# Antibody Fv edits against a BamA POTRA domain

The target is a POTRA domain of the outer membrane protein assembly factor BamA from Haemophilus influenzae.

Target sequence: FVAKDIRVDGVQGDLEQQIRASLPVRAGQRVTDNDVANIVRSLFVSGRFDDVKAHQEGDVLVVSVVAK

Starting Fv, with heavy chain (HC) and light chain (LC) each numbered sequentially: VH: QVQLQQSGPRLVRPSQTLSLTCAISGDSISNKRVAWSWIRQSPSRGLEWLGRTIMMGGSSNEYAVSVKSRITVNPDTSRNQFTLQLNSVTPEDTALYYCARKNVRGDLNYFDYWGQGTLVTVSS VL: QSALTQPASVSGSPGQSITISCTGTSSDGINYDQITWYQQHPDKAPKVLLYYFNKRPSGVSSRFSGSKSGNTASLTISGLQAEDQADYHCSSITLLGAQVFGGGTKLTVL

All structures and effects on binding described here are computed predictions, not measurements.

Trial 1. Modeling suggests that, with HC Ser59Gly + HC Leu108Asp + LC Leu96Pro, the binder loses affinity for the target. The edits lie in CDR-H2, CDR-H3 and CDR-L3 respectively. Neither this variant nor the start can be placed reliably on the target, so contacts cannot explain the loss. The start remains the current lead.

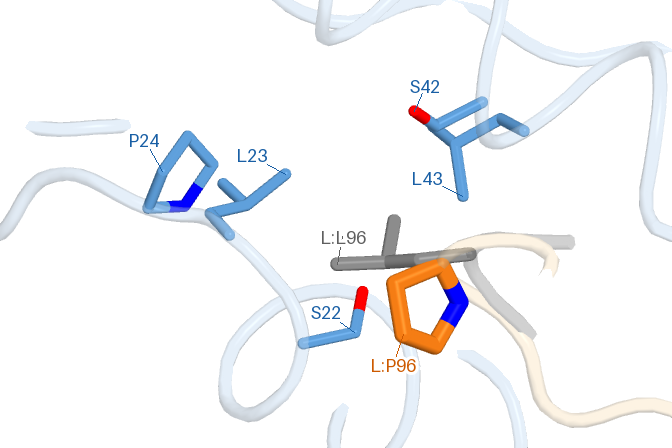
LC Leu96Pro is shown near target Ser22, Leu23, Ser42 and Leu43, with the old side chain gray, the new one orange and target residues blue. The close-ups each come from a single predicted structure, whose polar contacts are dashed; the text goes by what most predictions agree on, which may be fewer bonds.

Trial 2. If HC Gly57Asp + HC Val104Ile + LC Leu95Ile is made, the binder is predicted to bind better. A defined pose emerges. In CDR-H2, the HC Asp57 backbone hydrogen-bonds to target Arg41, and in CDR-H3, HC Ile104 rests against target Val45. LC Ile95, in CDR-L3, lies against target Ile19, Arg48 and Phe49, a largely nonpolar patch suited to an aliphatic side chain. No single edit can be credited, and all three enter the current lead.

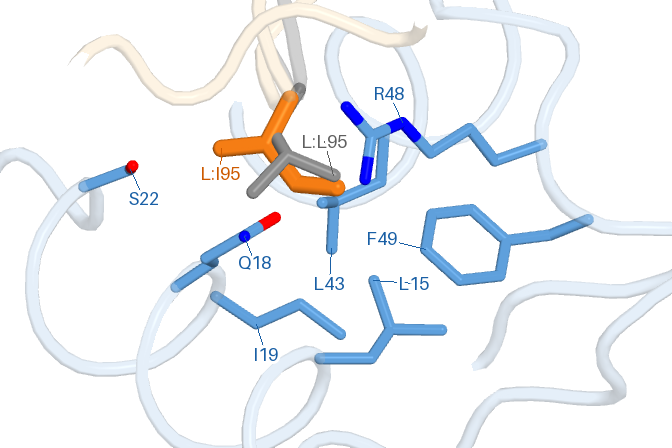
LC Leu95Ile is shown with target Ile19, Arg48 and Phe49.

Trial 3. According to the prediction, LC Leu96Met makes the binder slightly better at holding the target. Both side chains contact target Ser22, Leu23, Ser42 and Leu43. The unbranched, flexible methionine may fit this surface a little more comfortably. The edit is kept.

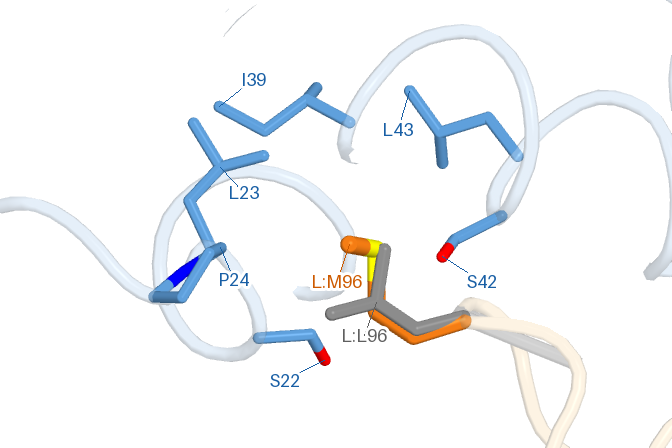
LC Leu96Met is shown with target Ser22, Leu23, Ser42 and Leu43.

Trial 4. In predicted binding, the HC Ser60Tyr + LC Gly29Tyr + LC Gly97Leu variant falls far short of the current lead. Beforehand, HC Ser60 (CDR-H2) hydrogen-bonds to target Asn38, the LC Gly29 backbone (CDR-L1) bonds to target Arg48, and LC Gly97 (CDR-L3) grazes target Ser42, Val45 and Ser46. Afterward there is no reliable pose. Added bulk may crowd any of these close approaches, and the edits are dropped.

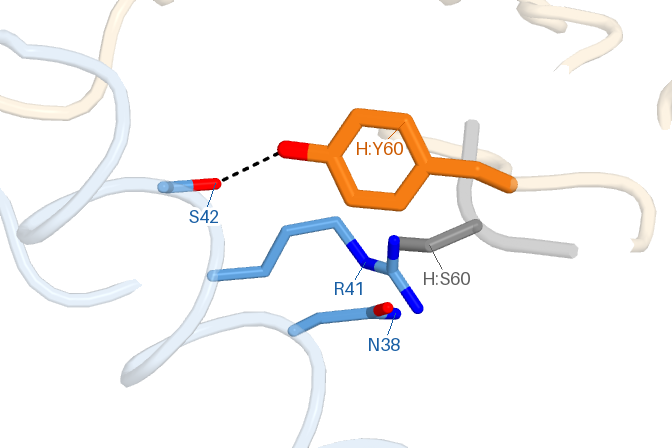
HC Ser60Tyr is shown with target Asn38, Arg41 and Ser42.

Trial 5. The computed verdict on HC Ser60Gly + LC Ile95Leu is essentially unchanged binding. HC Gly60 gives up the hydrogen bond to target Asn38, while LC Leu95 extends its contacts to target Leu15 and Gln18. HC Asn109 and LC Gln34 gain bonds to the target Ser46 backbone. Gains and losses may cancel, and the current lead stands.

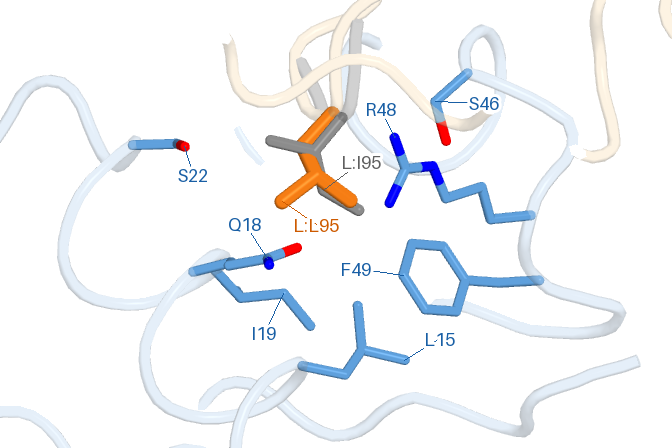
LC Ile95Leu is shown with target Leu15, Gln18, Ile19 and Phe49.

Trial 6. The HC Asn109Asp + LC Asn31Asp + LC Ile95Thr variant is predicted to bind worse. In CDR-H3, HC Asp109 loses the hydrogen bond to the target Val45 backbone. In CDR-L1, LC Asp31 gains a salt bridge with target Arg48, but LC Gly29 loses its bond to that residue. LC Thr95 bonds to target Gln18 and Arg48 but leaves Phe49. The new polar contacts apparently do not repay these losses, and nothing is kept.

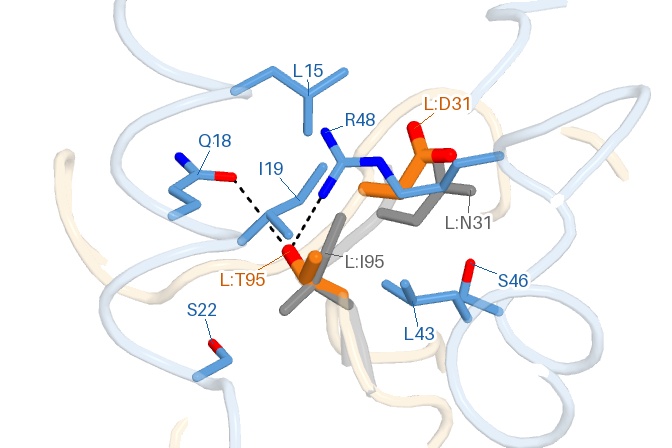
LC Ile95Thr and LC Asn31Asp are shown with target Gln18, Ile19 and Arg48.

Trial 7. Modeling suggests that, with HC Ser59Trp + HC Asn109Arg, the binder gains a great deal of affinity. HC Ser59 only brushes target Arg41, whereas HC Trp59 bonds to it through its backbone. HC Asp57 trades its own backbone bond to target Arg41 for a salt bridge, and LC Gln34 bonds to the target Ser46 backbone. HC Arg109 loses the bond to target Val45 and sits near the like-charged target Lys68, so the contacts explain the size of the gain poorly. Both edits join the current lead.

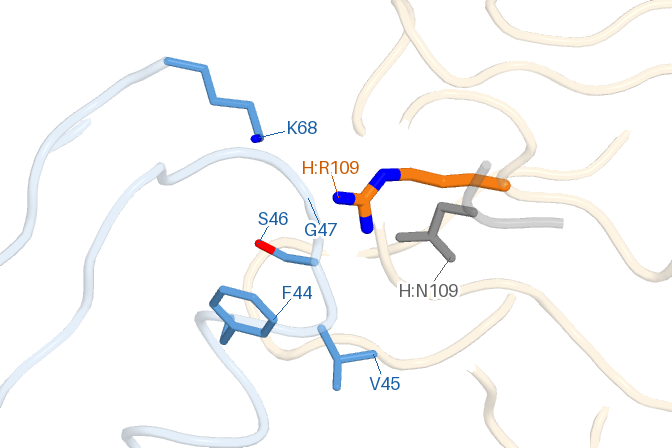
HC Asn109Arg is shown with target Phe44, Val45 and Lys68.

Trial 8. If HC Ser60Gly + HC Lys102Leu + LC Tyr32Trp is made, the binder is expected to bind better. HC Gly60 loses the bond to target Asn38, HC Leu102 (CDR-H3) makes a faint new contact with target Val45, and LC position 32 (CDR-L1) has no lasting contact either way. Elsewhere, HC Arg52 meets target Val45 as HC Ile104 leaves it. The HC Met56 and HC Asp57 backbones bond to target Arg41, and the salt bridge there disappears. The benefit may therefore come indirectly, from loop rearrangement. All three edits are carried forward.

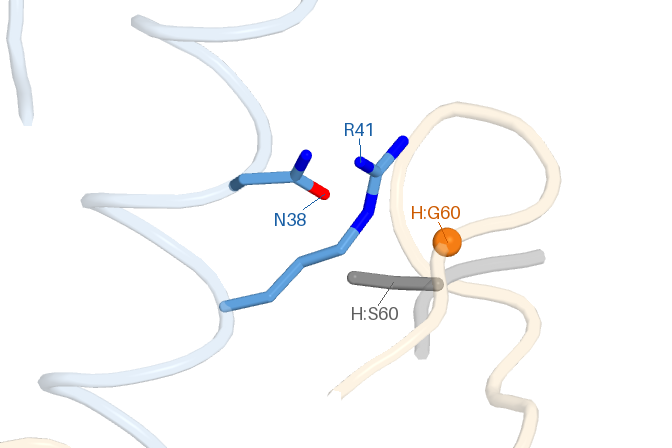
HC Ser60Gly is shown with target Asn38 and Arg41.

Trial 9. According to the prediction, HC Gly60Ser + HC Arg109Asp + LC Ile95Leu makes the binder far worse at holding the target. In the current lead, HC Arg109 now hydrogen-bonds to the backbone of target Phe44 and Val45 and lies against Val45 and Gly47. HC Asp109 loses all of this, plausibly because a carboxylate cannot donate hydrogen bonds to carbonyls at the end of a helix. HC Ser60 regains target Asn38 and LC Leu95 reaches target Leu15 and Gln18, but these do not compensate. The edits are dropped.

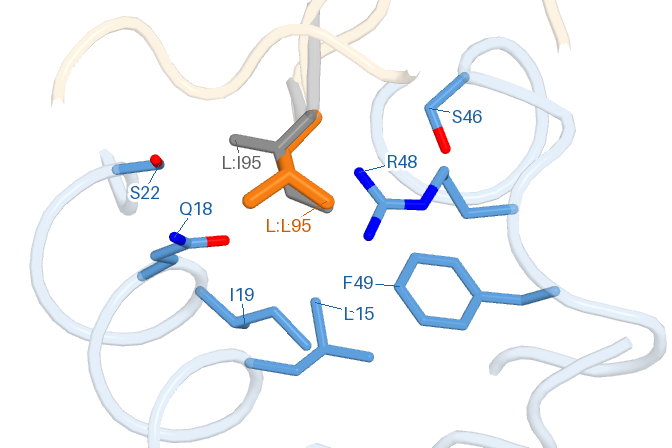
LC Ile95Leu is shown beside target Leu15, Gln18 and Ile19.

Trial 10. In predicted binding, the HC Ile104Leu + LC Ile95Leu variant roughly parallels the current lead. HC position 104 shifts from target Phe44 to Val45. LC Leu95 keeps target Ile19 and Phe49 while exchanging Arg48 for Gln18 and Leu43. Both sites seem to accept either isomer, even with a few neighboring contacts lost. The current lead is unchanged.

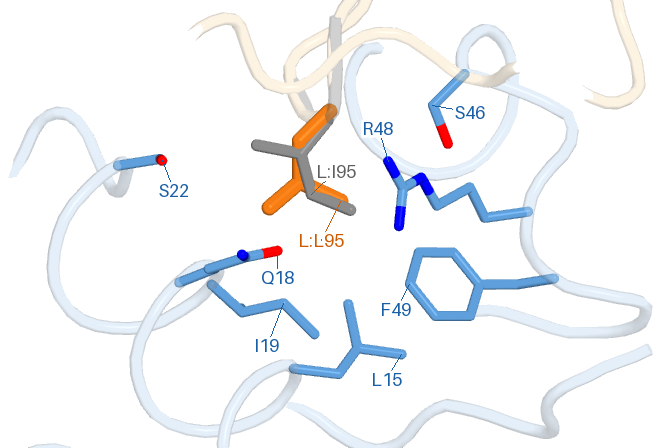
LC Ile95Leu is shown with target Gln18, Ile19, Arg48 and Phe49.

Trial 11. The computed verdict on HC Trp59Gly + HC Gly60Thr + HC Arg109Asp is greatly reduced binding. In the current lead, the two CDR-H2 residues only skim target Arg41, while HC Arg109 grips the target backbone. Losing that grip is a plausible cause, but the variant has no dependable pose, and a change in CDR-H2 shape could contribute. Nothing is kept.

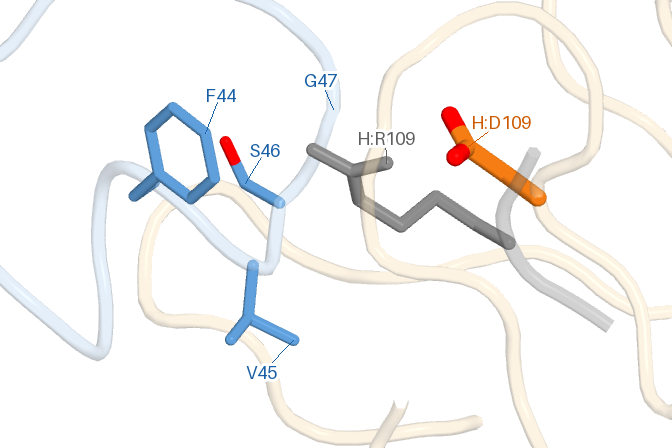
HC Arg109Asp is shown with target Phe44, Val45 and Gly47.

Trial 12. The HC Asp57Gly + HC Trp59Ser + HC Arg109Asn variant is predicted to bind far worse. Both CDR-H2 positions keep their contacts with target Arg41. The shorter HC Asn109 retains only the backbone bond to target Val45, and HC Asp107 loses a salt bridge with target Lys68. This points toward CDR-H3, without isolating it. These reversions are discarded.

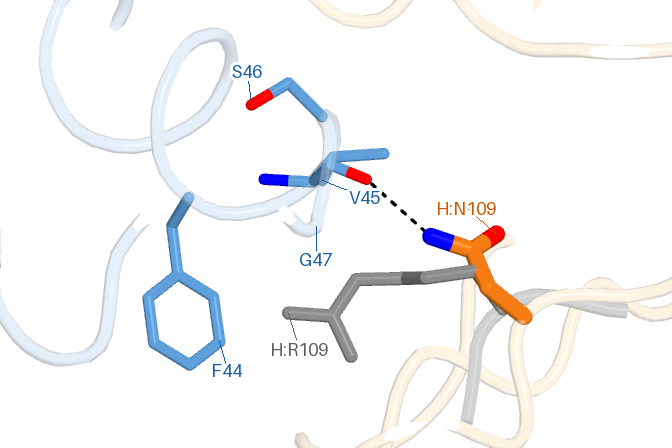
HC Arg109Asn is shown with target Phe44, Val45 and Gly47.

Trial 13. Modeling suggests that, with LC Asn31Asp + LC Gly97Glu, the binder loses much of its affinity. It also loses a reliable pose. LC Asn31 in the current lead bonds to the backbone of target Ser46 and Gly47, probably using an amide donor that aspartate lacks. However, LC Asp31 still allows a pose in trial 6, while both replacements of LC Gly97 accompany its loss, which suggests little room beside target Ser42, Val45 and Ser46. The current lead stands.

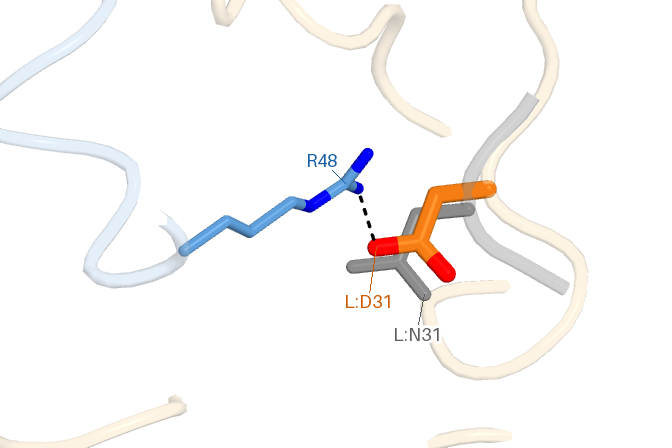
LC Asn31Asp is shown with target Arg48, the old binder laid onto the new pose.

Trial 14. If LC Ile93Leu is made, the binder is expected to bind about equally well. This CDR-L3 residue keeps its contact with target Ser46 and adds Val45, which HC Arg109 stops packing against. Packing seems merely redistributed, and the edit is not adopted.

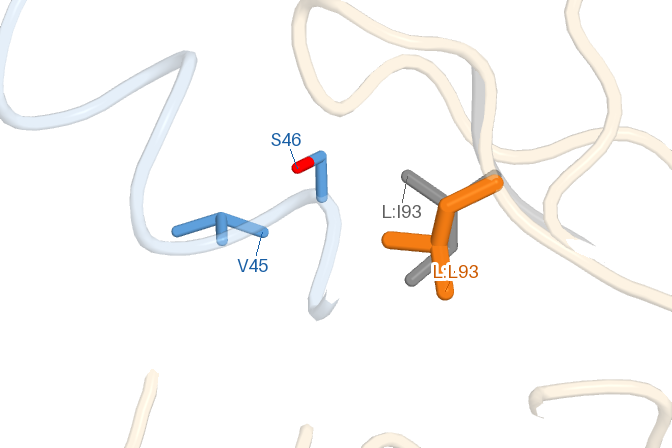
LC Ile93Leu is shown with target Val45 and Ser46.

Trial 15. According to the prediction, HC Ile54Leu + HC Arg109Tyr + LC Met96Ser makes the binder far worse at holding the target. HC Leu54 (CDR-H2) loosens against target Arg41. HC Tyr109 preserves the packing and the backbone bond to target Phe44, but loses the bond to Val45. The small LC Ser96 no longer reaches target Leu23 or Leu43. Lost nonpolar burial and weaker backbone bonding may both matter. The edits are dropped.

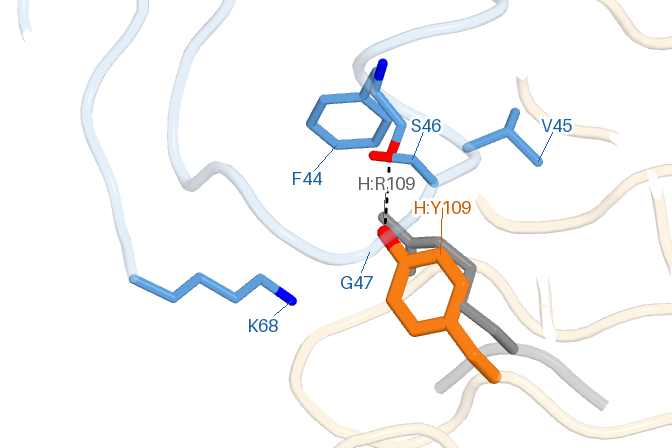
HC Arg109Tyr is shown with target Phe44, Val45, Gly47 and Lys68.

Trial 16. In predicted binding, the HC Arg33Lys + HC Ile104Leu + LC Ile95Leu variant is about level with the current lead. HC position 33 (CDR-H1) has no lasting target contact with either side chain. HC Leu104 again moves from target Phe44 to Val45, and LC Leu95 adds target Leu15 and Gln18. These conservative swaps appear tolerated, but none is kept.

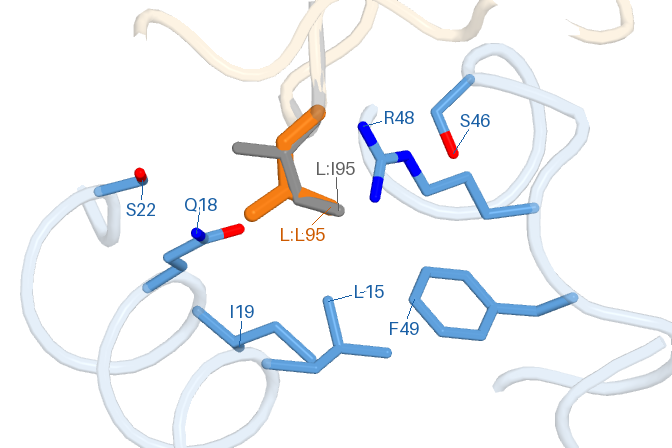
LC Ile95Leu is shown among target Leu15, Gln18, Ile19 and Phe49.

The best design is the one from trial 8, with a confidently modeled interface and far better predicted binding than the start. It carries HC Gly57Asp + HC Ser59Trp + HC Ser60Gly + HC Lys102Leu + HC Val104Ile + HC Asn109Arg + LC Tyr32Trp + LC Leu95Ile + LC Leu96Met.

Final sequence: VH: QVQLQQSGPRLVRPSQTLSLTCAISGDSISNKRVAWSWIRQSPSRGLEWLGRTIMMDGWGNEYAVSVKSRITVNPDTSRNQFTLQLNSVTPEDTALYYCARLNIRGDLRYFDYWGQGTLVTVSS VL: QSALTQPASVSGSPGQSITISCTGTSSDGINWDQITWYQQHPDKAPKVLLYYFNKRPSGVSSRFSGSKSGNTASLTISGLQAEDQADYHCSSITIMGAQVFGGGTKLTVL

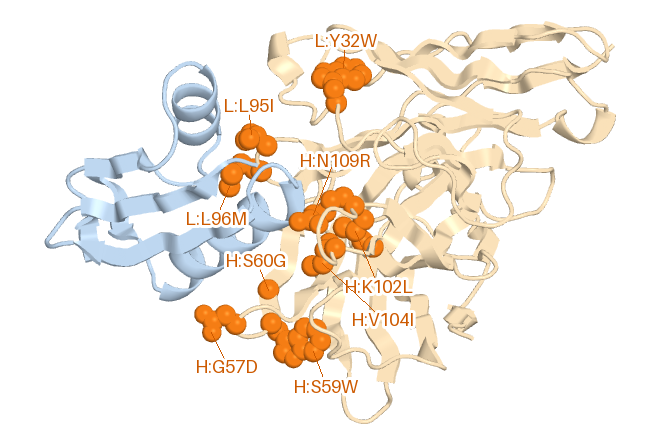
The whole final complex is shown with the target pale blue, the binder pale orange and side chains that differ from the start as orange spheres.

The predictions favor a binder that surrounds the target helix from Asn38 to Ser46 and the loop after it. At HC 109 they favor arginine, whose length and hydrogen-bond donors suit the backbone of target Phe44 and Val45. Every variant that removes it fares far worse, although it is never edited alone. CDR-H2 holds target Arg41 through the backbone of HC 56 to 58, and HC Asp107 pairs with target Lys68. The CDR-L1 backbone holds target Arg48, while the amide of LC Asn31 suits the target backbone nearby.

The predictions also favor nonpolar side chains: methionine, narrowly over leucine, at LC 96, and either isoleucine or leucine at LC 93, LC 95 and HC 104. On the evidence of combined edits, they disfavor aspartate at HC 109 or LC 31, small polar residues at LC 95 or LC 96, and added bulk at HC 60, LC 29 or LC 97.